Researcher: An arginine sits on a target helix, at a site where helices, strands and loops meet. The target is a bacterial cyclic nucleotide-binding domain-containing protein, and the binder is a nanobody, numbered sequentially rather than by an antibody scheme.

Target: MLWETLGRWKRSSPELDRIQFLKTVPFFDRLSNRQLKTVSDIMFERNYDTDESIFEEGQPGAALFLILDGKIAIEIFRETSTRLAVLERGAFFGEMALLDDTPRSANARALEPTRTLALYRNDLNGLMDRHARTACQIYRSLASMIGDRLRSTNELVQMKISADTARLE

Starting nanobody: QLQLVESGGGLVQAGGSMRLSCAASGSITDVLMGWHRQAPGKQRELVAAIKGYVTLYDDSVKGRFTISRDNTKNTVYLQMNSLKVEDTAVYYCARISLDPDSGYYYWGQGTQVTVSS

This is the structural model for those sequences.
């Protein structure tokens, strides 16, 4: 009874629960538990009410966001509103901000009360001075994700060109 | 995070047919979805993609494979006909993220397709 209670306290600490959650996010797959603690310490909880904007298309990007709880719509507005995605617990968005302040390519809006963890580009840059290996793993994960996206884009472009060429024949 | 579960793989004779399913835990309406495959010792490759009513195929499967979806069931399908031994691979369903800042999906667990001669 006391032994089980002590085991539960050890296993259910808020810090350990946060680290276990971060491990489920493949962006962080390359990080050890110690490295995850270092990254977690520079992430900030940012909370949003229903219909509140997290960021808007065209704004300079500053942070990546990871959803702890709630729902986020990713939307673009051209002549009409188009919903690109609905993201929930465990999803992240805004990742390009970790590279530079390139304008946001879409709007992010809370569909319900939403809790997030924000990782700011400037805090990640600061990490390089004292925890270079940890920062390197984050940049490596971002590079791998960008590489996967580039390969998918190239494959789709080739498929589209092939389809268009066949149609002209 | 959107979860994707592939099913329908197995062993099939060359020339045969098989249908793969990919159940998504959330909406796939207006989402670019793809079927990828990875043969032993090779890199994962995209074989078919769908967004809305638009479909695209790799030349190696064109005319033999058909990608489709059912938005009410949040499910993507890959109908594979005239199967060849070289189609042997693990097949993965994925949300293809082309837009910066719009999130990224993981591959599902994959389903094995083995085509015997």
């Amino acid at each position: 009874m006391l032994w089980e209670t002590l085991g539960r306290w050890k296993r259910s600490s808020p810090e350990l629960d946060r680290i276990q959650f971060l491990k489920t996010v493949p962006f962080f797959d390359r990080l050890s538990n110690r490295q995850l603690k270092t990254v977690s310490d520079i992430m900030f909880e940012r909370n949003y009410d229903t219909d509140e904007s997290i960021f808007e298309e065209g704004q300079p990007g500053a942070a990546l966001f990871l959803i702890l709880d709630g729902k986020i719509a990713i939307e673009i507005f051209r002549e009409t509103s188009t919903r690109l995605a609905v993201l929930e617990r465990g999803a992240f968005f805004g990742e390009m901000a970790l590279l530079d302040d390139t304008p946001r390519s879409a709007n992010a809006r809370a569909l319900e009360p939403t809790r997030t963890l924000a990782l700011y580009r400037n805090d990640l840059n600061g990490l390089m001075d004292r925890h270079a290996r940890t920062a390197c793993q984050i940049y490596r994960s971002l590079a791998s994700m960008i590489g996967d996206r580039l390969r998918s884009t190239n494959e789709l472009v080739q498929m589209k060109i092939s389809a268009d060429t066949a149609r002209l024949e | 995070q959107l979860q994707l579960v592939e099913s329908g793989g197995g062993l099939v004779q060359a020339g045969g047919s098989m249908r793969l399913s990919c159940a998504a835990s959330g909406s796939i309406t207006d989402v670019l979805m793809g079927w990828h495959r990875q043969a032993p010792g090779k890199q994962r490759e995209l074989v078919a993609a769908i967004k809305g009513y638009v479909t695209l195929y790799d030349d190696s499967v064109k005319g033999r494979f058909t990608i489709s979806r059912d938005n009410t069931k949040n499910t993507v399908y890959l109908q594979m006909n005239s199967l060849k031994v070289e189609d042997t691979a693990v097949y993965y369903c994925a949300r293809i993220s082309l837009d910066p800042d719009s999130g990224y999906y993981y591959w599902g667990q994959g389903t094995q397709v083995t085509v015997s001669s």

How are the variants judged?

Modeller: Structures and binding outcomes alike are computed, not measured. Each step is compared with the template, the best design so far. Your arginine is target R149.

Researcher: Take S97V+L98H, in CDR3.

Modeller: Binder S97 has a backbone hydrogen bond with target R149, and binder L98 rests on target T153 and L156. Computed binding goes down. No reliable pose emerges, so neither mutation can be singled out.

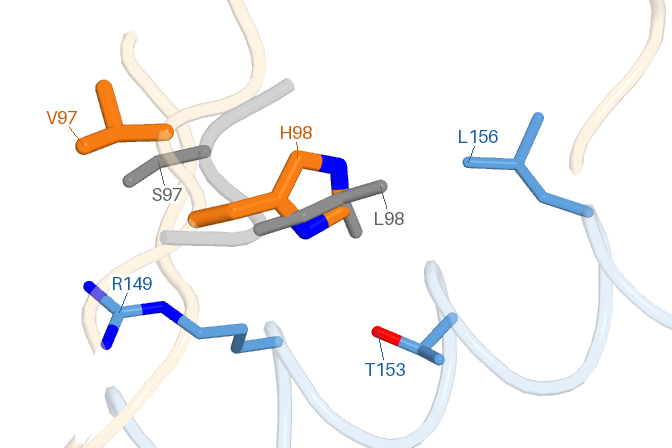
S97V+L98H on the template's pose, with old side chains gray, new ones orange, and target R149, T153 and L156 blue. Throughout, dashed lines are the polar contacts of just the one model drawn; some don't hold up in repeat predictions, and the text doesn't count them.

Researcher: What about L56W+S97D?

Modeller: Binder L56, in CDR2, lies against target M159 and K160, while S97 bonds to target R149. This is a poorer predicted binder, with no dependable placement. Bulk at 56 or charge at 97 could be responsible.

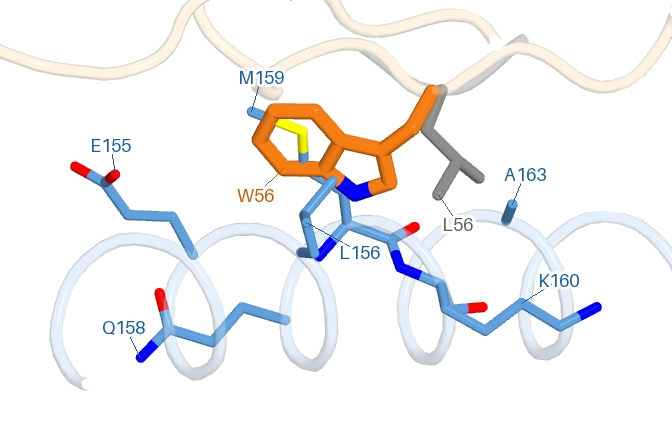
L56W on the template's pose, beside target M159 and K160.

Researcher: And D101W alone?

Modeller: Binder D101, in CDR3, hydrogen-bonds to the backbone of target G94, E95 and M96 and forms a salt bridge with target R104. Computed binding drops, and the pose is uncertain. A small carboxylate probably suits this spot despite the nearby negative E95, and tryptophan cannot mimic it.

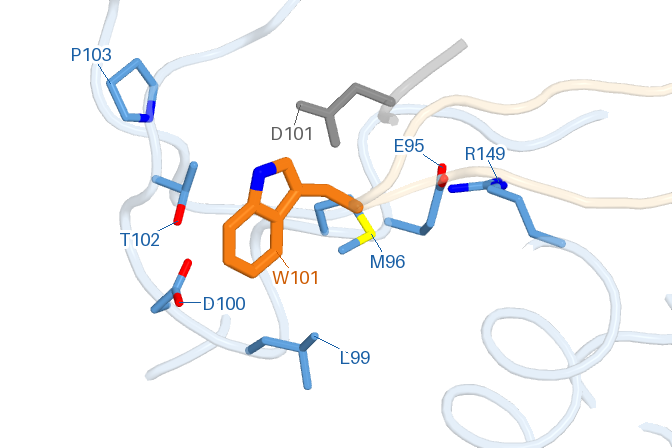
D101W on the template's pose, near target E95, M96 and R149.

Researcher: What does S102T+Y105D do?

Modeller: In CDR3, S102 grazes target I74, A85, L87 and E95, and Y105 has no lasting contact. Computed binding is essentially unchanged, so the template stays. Neither new residue engages steadily, but the pose shifts, bringing binder L32 onto target E155 and binder S68 onto target V86.

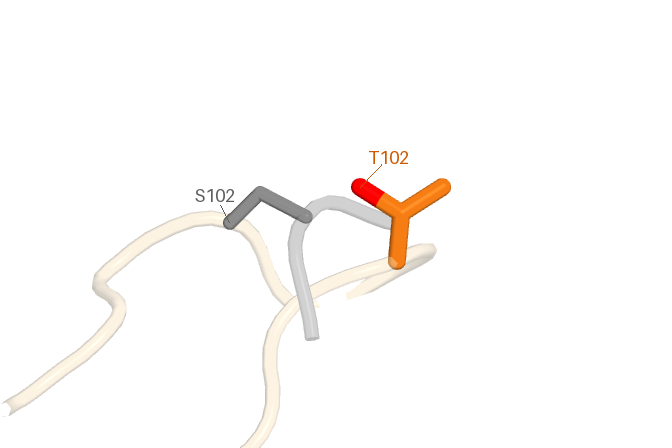
S102T, with the old binder overlaid on the new pose and no target residue close enough to draw.

Researcher: How about D99Y?

Modeller: Binder D99, also in CDR3, only brushes target L84 and R149. The variant is a far better predicted binder and becomes the template. The tyrosine nestles against target I76, L84, S105 and A106 and hydrogen-bonds to target R78. Its ring likely covers a largely nonpolar patch that aspartate leaves unused.

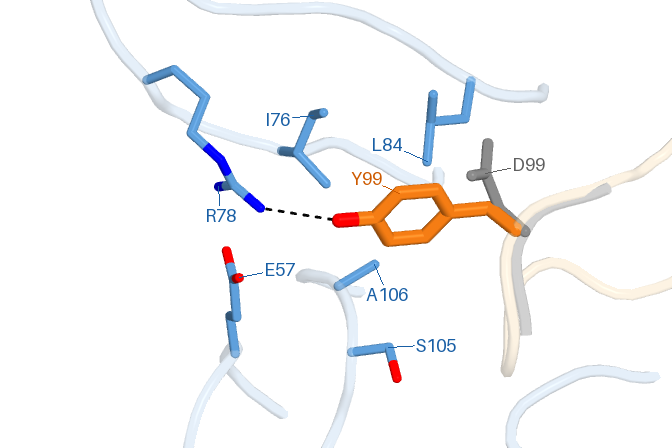
D99Y among target I76, R78, L84, S105 and A106.

Researcher: Then L56V+Y99F?

Modeller: Binder L56 touches target M159 and K160, and Y99 has the contacts just described. Computed binding falls. V56 keeps only target M159, and F99 only target L84. Losing the hydroxyl, and the bond to target R78, may unseat the ring, though the shorter valine could contribute.

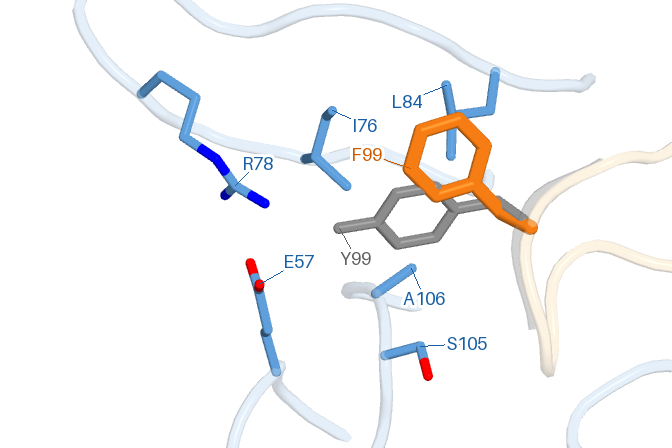
Y99F with target I76, R78 and L84.

Researcher: What happens with R95V?

Modeller: Binder R95, at the base of CDR3, skims target L87. Predicted binding holds level, and the mutation is not kept. Valine makes no stable contact, while binder S102 settles onto target I74. The arginine apparently adds little.

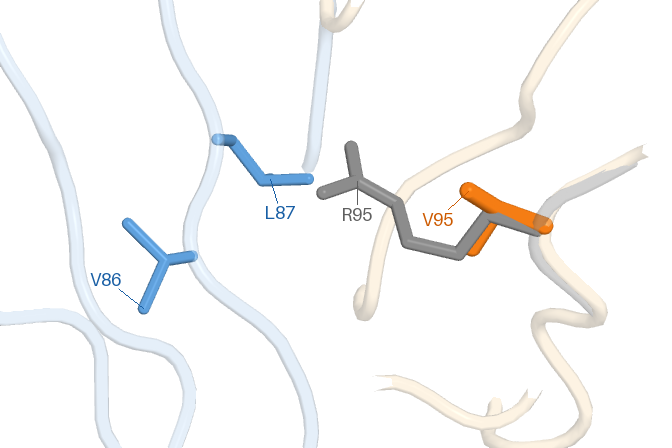
R95V near target V86 and L87.

Researcher: And S97G?

Modeller: Binder S97 has its backbone bond with target R149. Glycine makes a poorer predicted binder. The bond survives, so the contacts don't explain the loss; perhaps glycine loosens the loop.

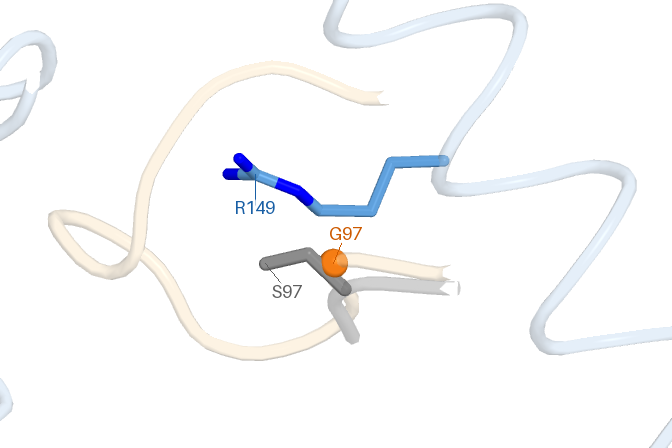
S97G beside target R149.

Researcher: What of Y104F+Y105D?

Modeller: In this template, binder Y104 lightly touches target F92 and M145, and Y105 has no steady partner. Computed binding goes up, and both mutations enter the template. F104 presses against target F92, E95, M145 and R149, while D105 grazes target S152. Binder D101 and S102 gain packing on target S105 and I74, respectively. Without its hydroxyl, the ring may sit more comfortably among nonpolar side chains, but no step isolates either mutation.

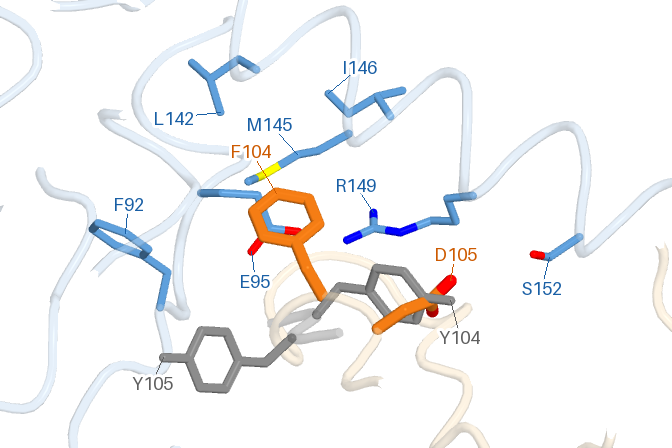
Y104F+Y105D with target F92, E95, M145, R149 and S152.

Researcher: How does S97N+S102D fare?

Modeller: Binder S97 now just brushes target R149, and S102 rests on target I74. Computed binding goes down sharply. The nanobody takes a different pose, with neither new residue holding a contact. A charge beside nonpolar I74 may be costly, or asparagine may distort the loop.

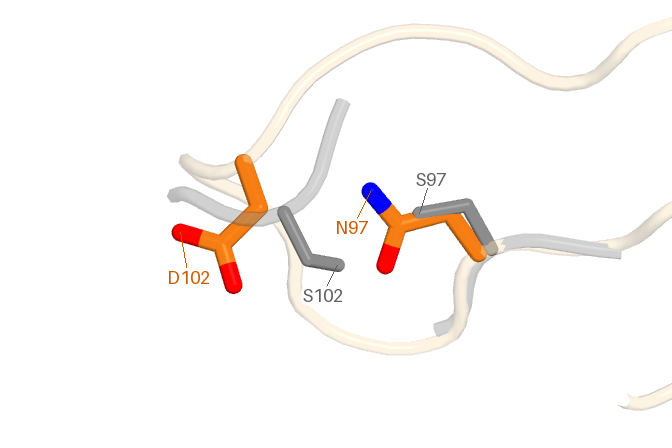
S97N+S102D, with the old binder overlaid on the new pose and no target residue within drawing range.

Researcher: Consider D58L+D101W.

Modeller: Binder D58, in CDR2, has a glancing contact with target M159. D101 holds target G94, E95, M96, R104 and S105. The result is a far poorer predicted binder, lacking a trustworthy pose. Since D101W also loses ground alone, disruption of its polar network is the likelier cause.

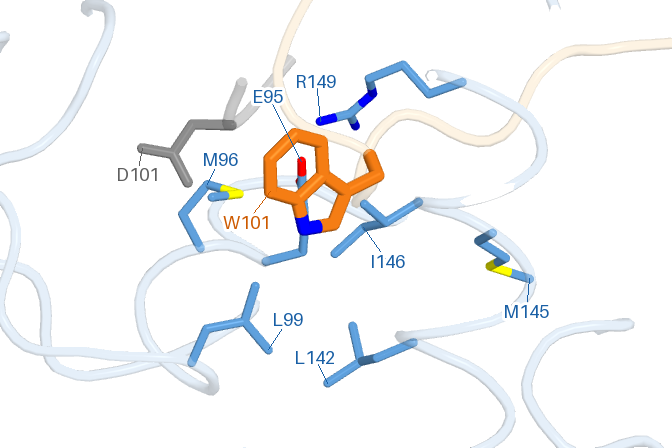
D101W on the template's pose, near target E95, M96, M145 and R149.

Researcher: And Y99N+S102D?

Modeller: Binder Y99 covers the patch around target I76 and L84 and bonds to R78, while binder S102 meets target I74. Computed binding falls steeply. The pose changes, and neither replacement finds a steady partner. Losing the ring plausibly hurts, but S102D appears in both steps that end in a wholly different pose, so it may matter too.

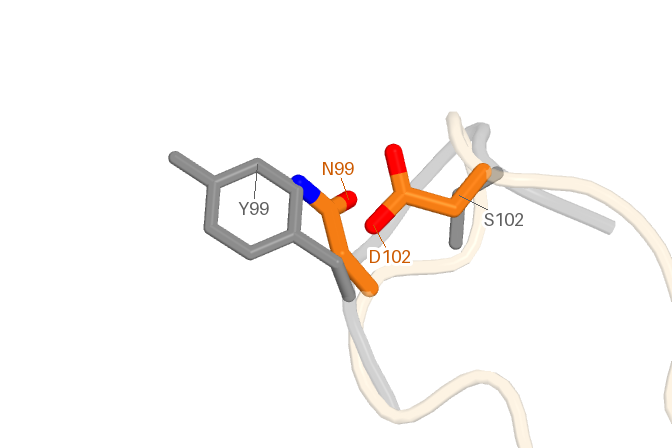
Y99N+S102D, with the old binder overlaid on the new pose and no target residue near enough to show.

Researcher: What about D58Y+L98Y?

Modeller: Binder D58 skims target M159, and L98 lies along target S152, T153 and L156. Predicted binding is about the same, and the template stands. Y58 still skims M159, while Y98 touches target L84 and L156. Binder L32, K51 and S97 gain contacts with target L156, R83 and R149, respectively, but D101 loses its salt bridge to target R104. The gains and losses may cancel.

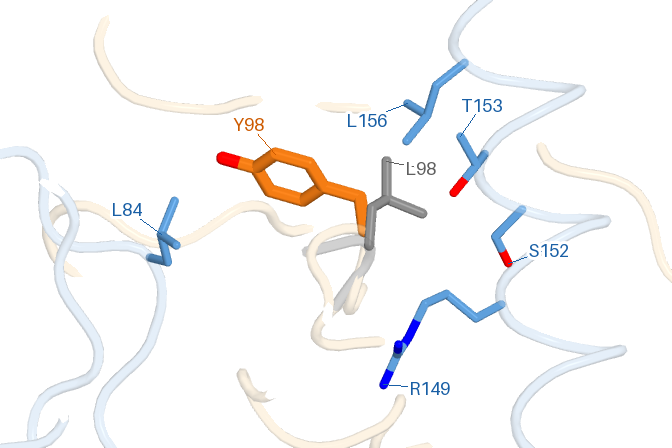
L98Y with target L84, S152, T153 and L156.

Researcher: What comes of A49L+P100E?

Modeller: Binder A49, in CDR2, scarcely reaches target L156, and P100, in CDR3, sits on target M96. This is a much poorer predicted binder, without a convincing pose. Glutamate removes proline's rigidity and could be repelled by target E95, though leucine might also crowd position 49.

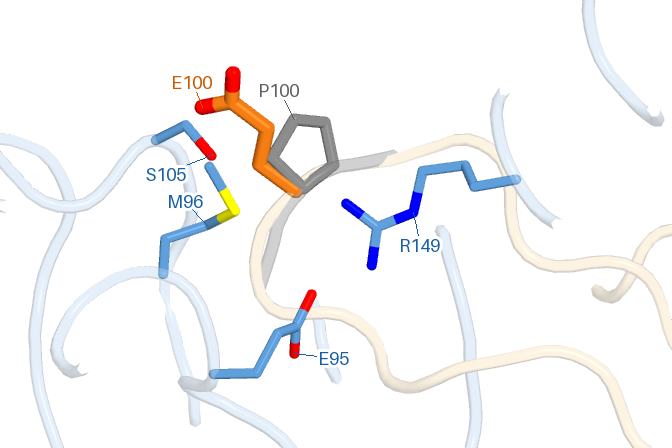
P100E near target E95, M96, S105 and R149.

Researcher: And G26F+V31S, in CDR1?

Modeller: Neither old residue touches the target consistently. The pair gives a better predicted binder and is carried forward. F26 merely grazes target E88, and S31 has no lasting contact. Elsewhere, binder L2, D30 and F104 gain packing on target A91, R83 and F27, respectively, while binder Q1 leaves target G90. The benefit may be indirect, through a reshaped CDR1, and cannot be assigned to either mutation.

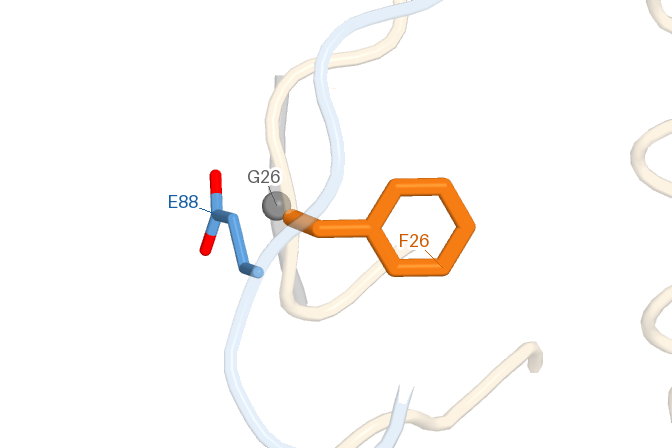
G26F near target E88, with the old binder overlaid on the new pose.

Researcher: How about P100N+Y106W?

Modeller: Binder P100 rests against target M96 and S105, while Y106, in CDR3, has no stable partner. Computed binding goes down by a wide margin, and no pose is reliable. Both proline replacements accompany large losses, suggesting that it shapes the loop, although neither comes alone.

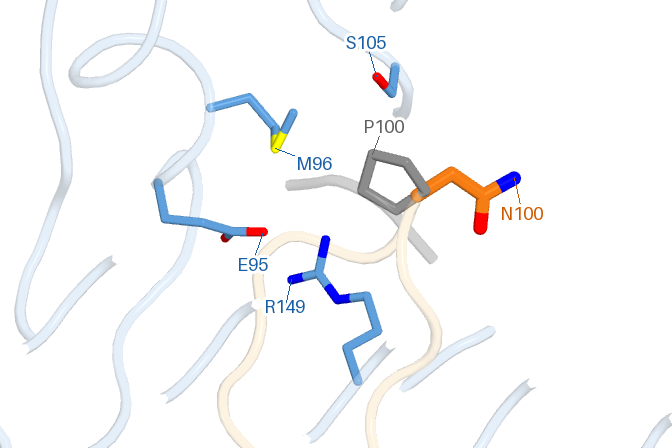
P100N on the template's pose, near target E95, M96 and S105.

Researcher: Which design ranks highest overall?

Modeller: The one carrying G26F+V31S+D99Y+Y104F+Y105D, a far better predicted binder than the start, with a confidently modelled interface.

Its sequence: QLQLVESGGGLVQAGGSMRLSCAASFSITDSLMGWHRQAPGKQRELVAAIKGYVTLYDDSVKGRFTISRDNTKNTVYLQMNSLKVEDTAVYYCARISLYPDSGFDYWGQGTQVTVSS

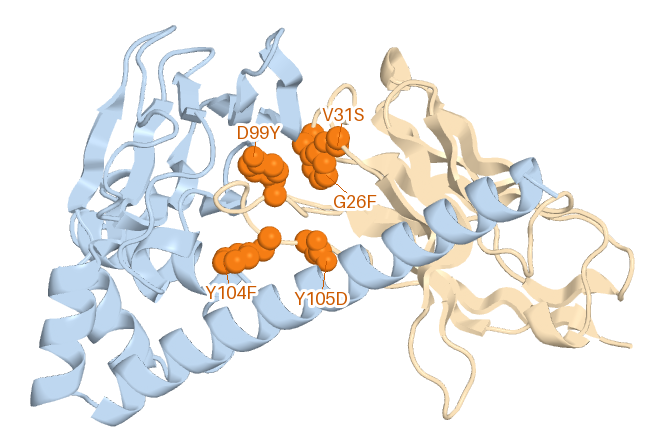
The whole complex, with the target pale blue, the binder pale orange and the side chains that differ from the start as orange spheres.

Researcher: So what does this target want from a binder?

Modeller: The predictions favor an interface carried by CDR3. The clearest preference is tyrosine at binder 99, covering target I76 and L84 and bonding to R78. Next to it, they favor proline at 100 against target M96, and aspartate at 101 for the target's backbone and R104. Serine suits binder 97 and 102, while 98 appears to accept leucine or tyrosine against target L156.

Phenylalanine at binder 104, among target F27, F92 and M145, is favored together with aspartate at 105, which ends up hydrogen-bonded to target S152. The CDR1 residues F26 and S31 likewise have support only as a pair. Binder L46 and L56 add nonpolar contact around target M159.

The predictions argue against glycine at binder 97 and tryptophan at 101. With less certainty, since those mutations come in pairs, they also disfavor removing the ring or hydroxyl at 99, replacing proline at 100, and putting a negative charge at 102.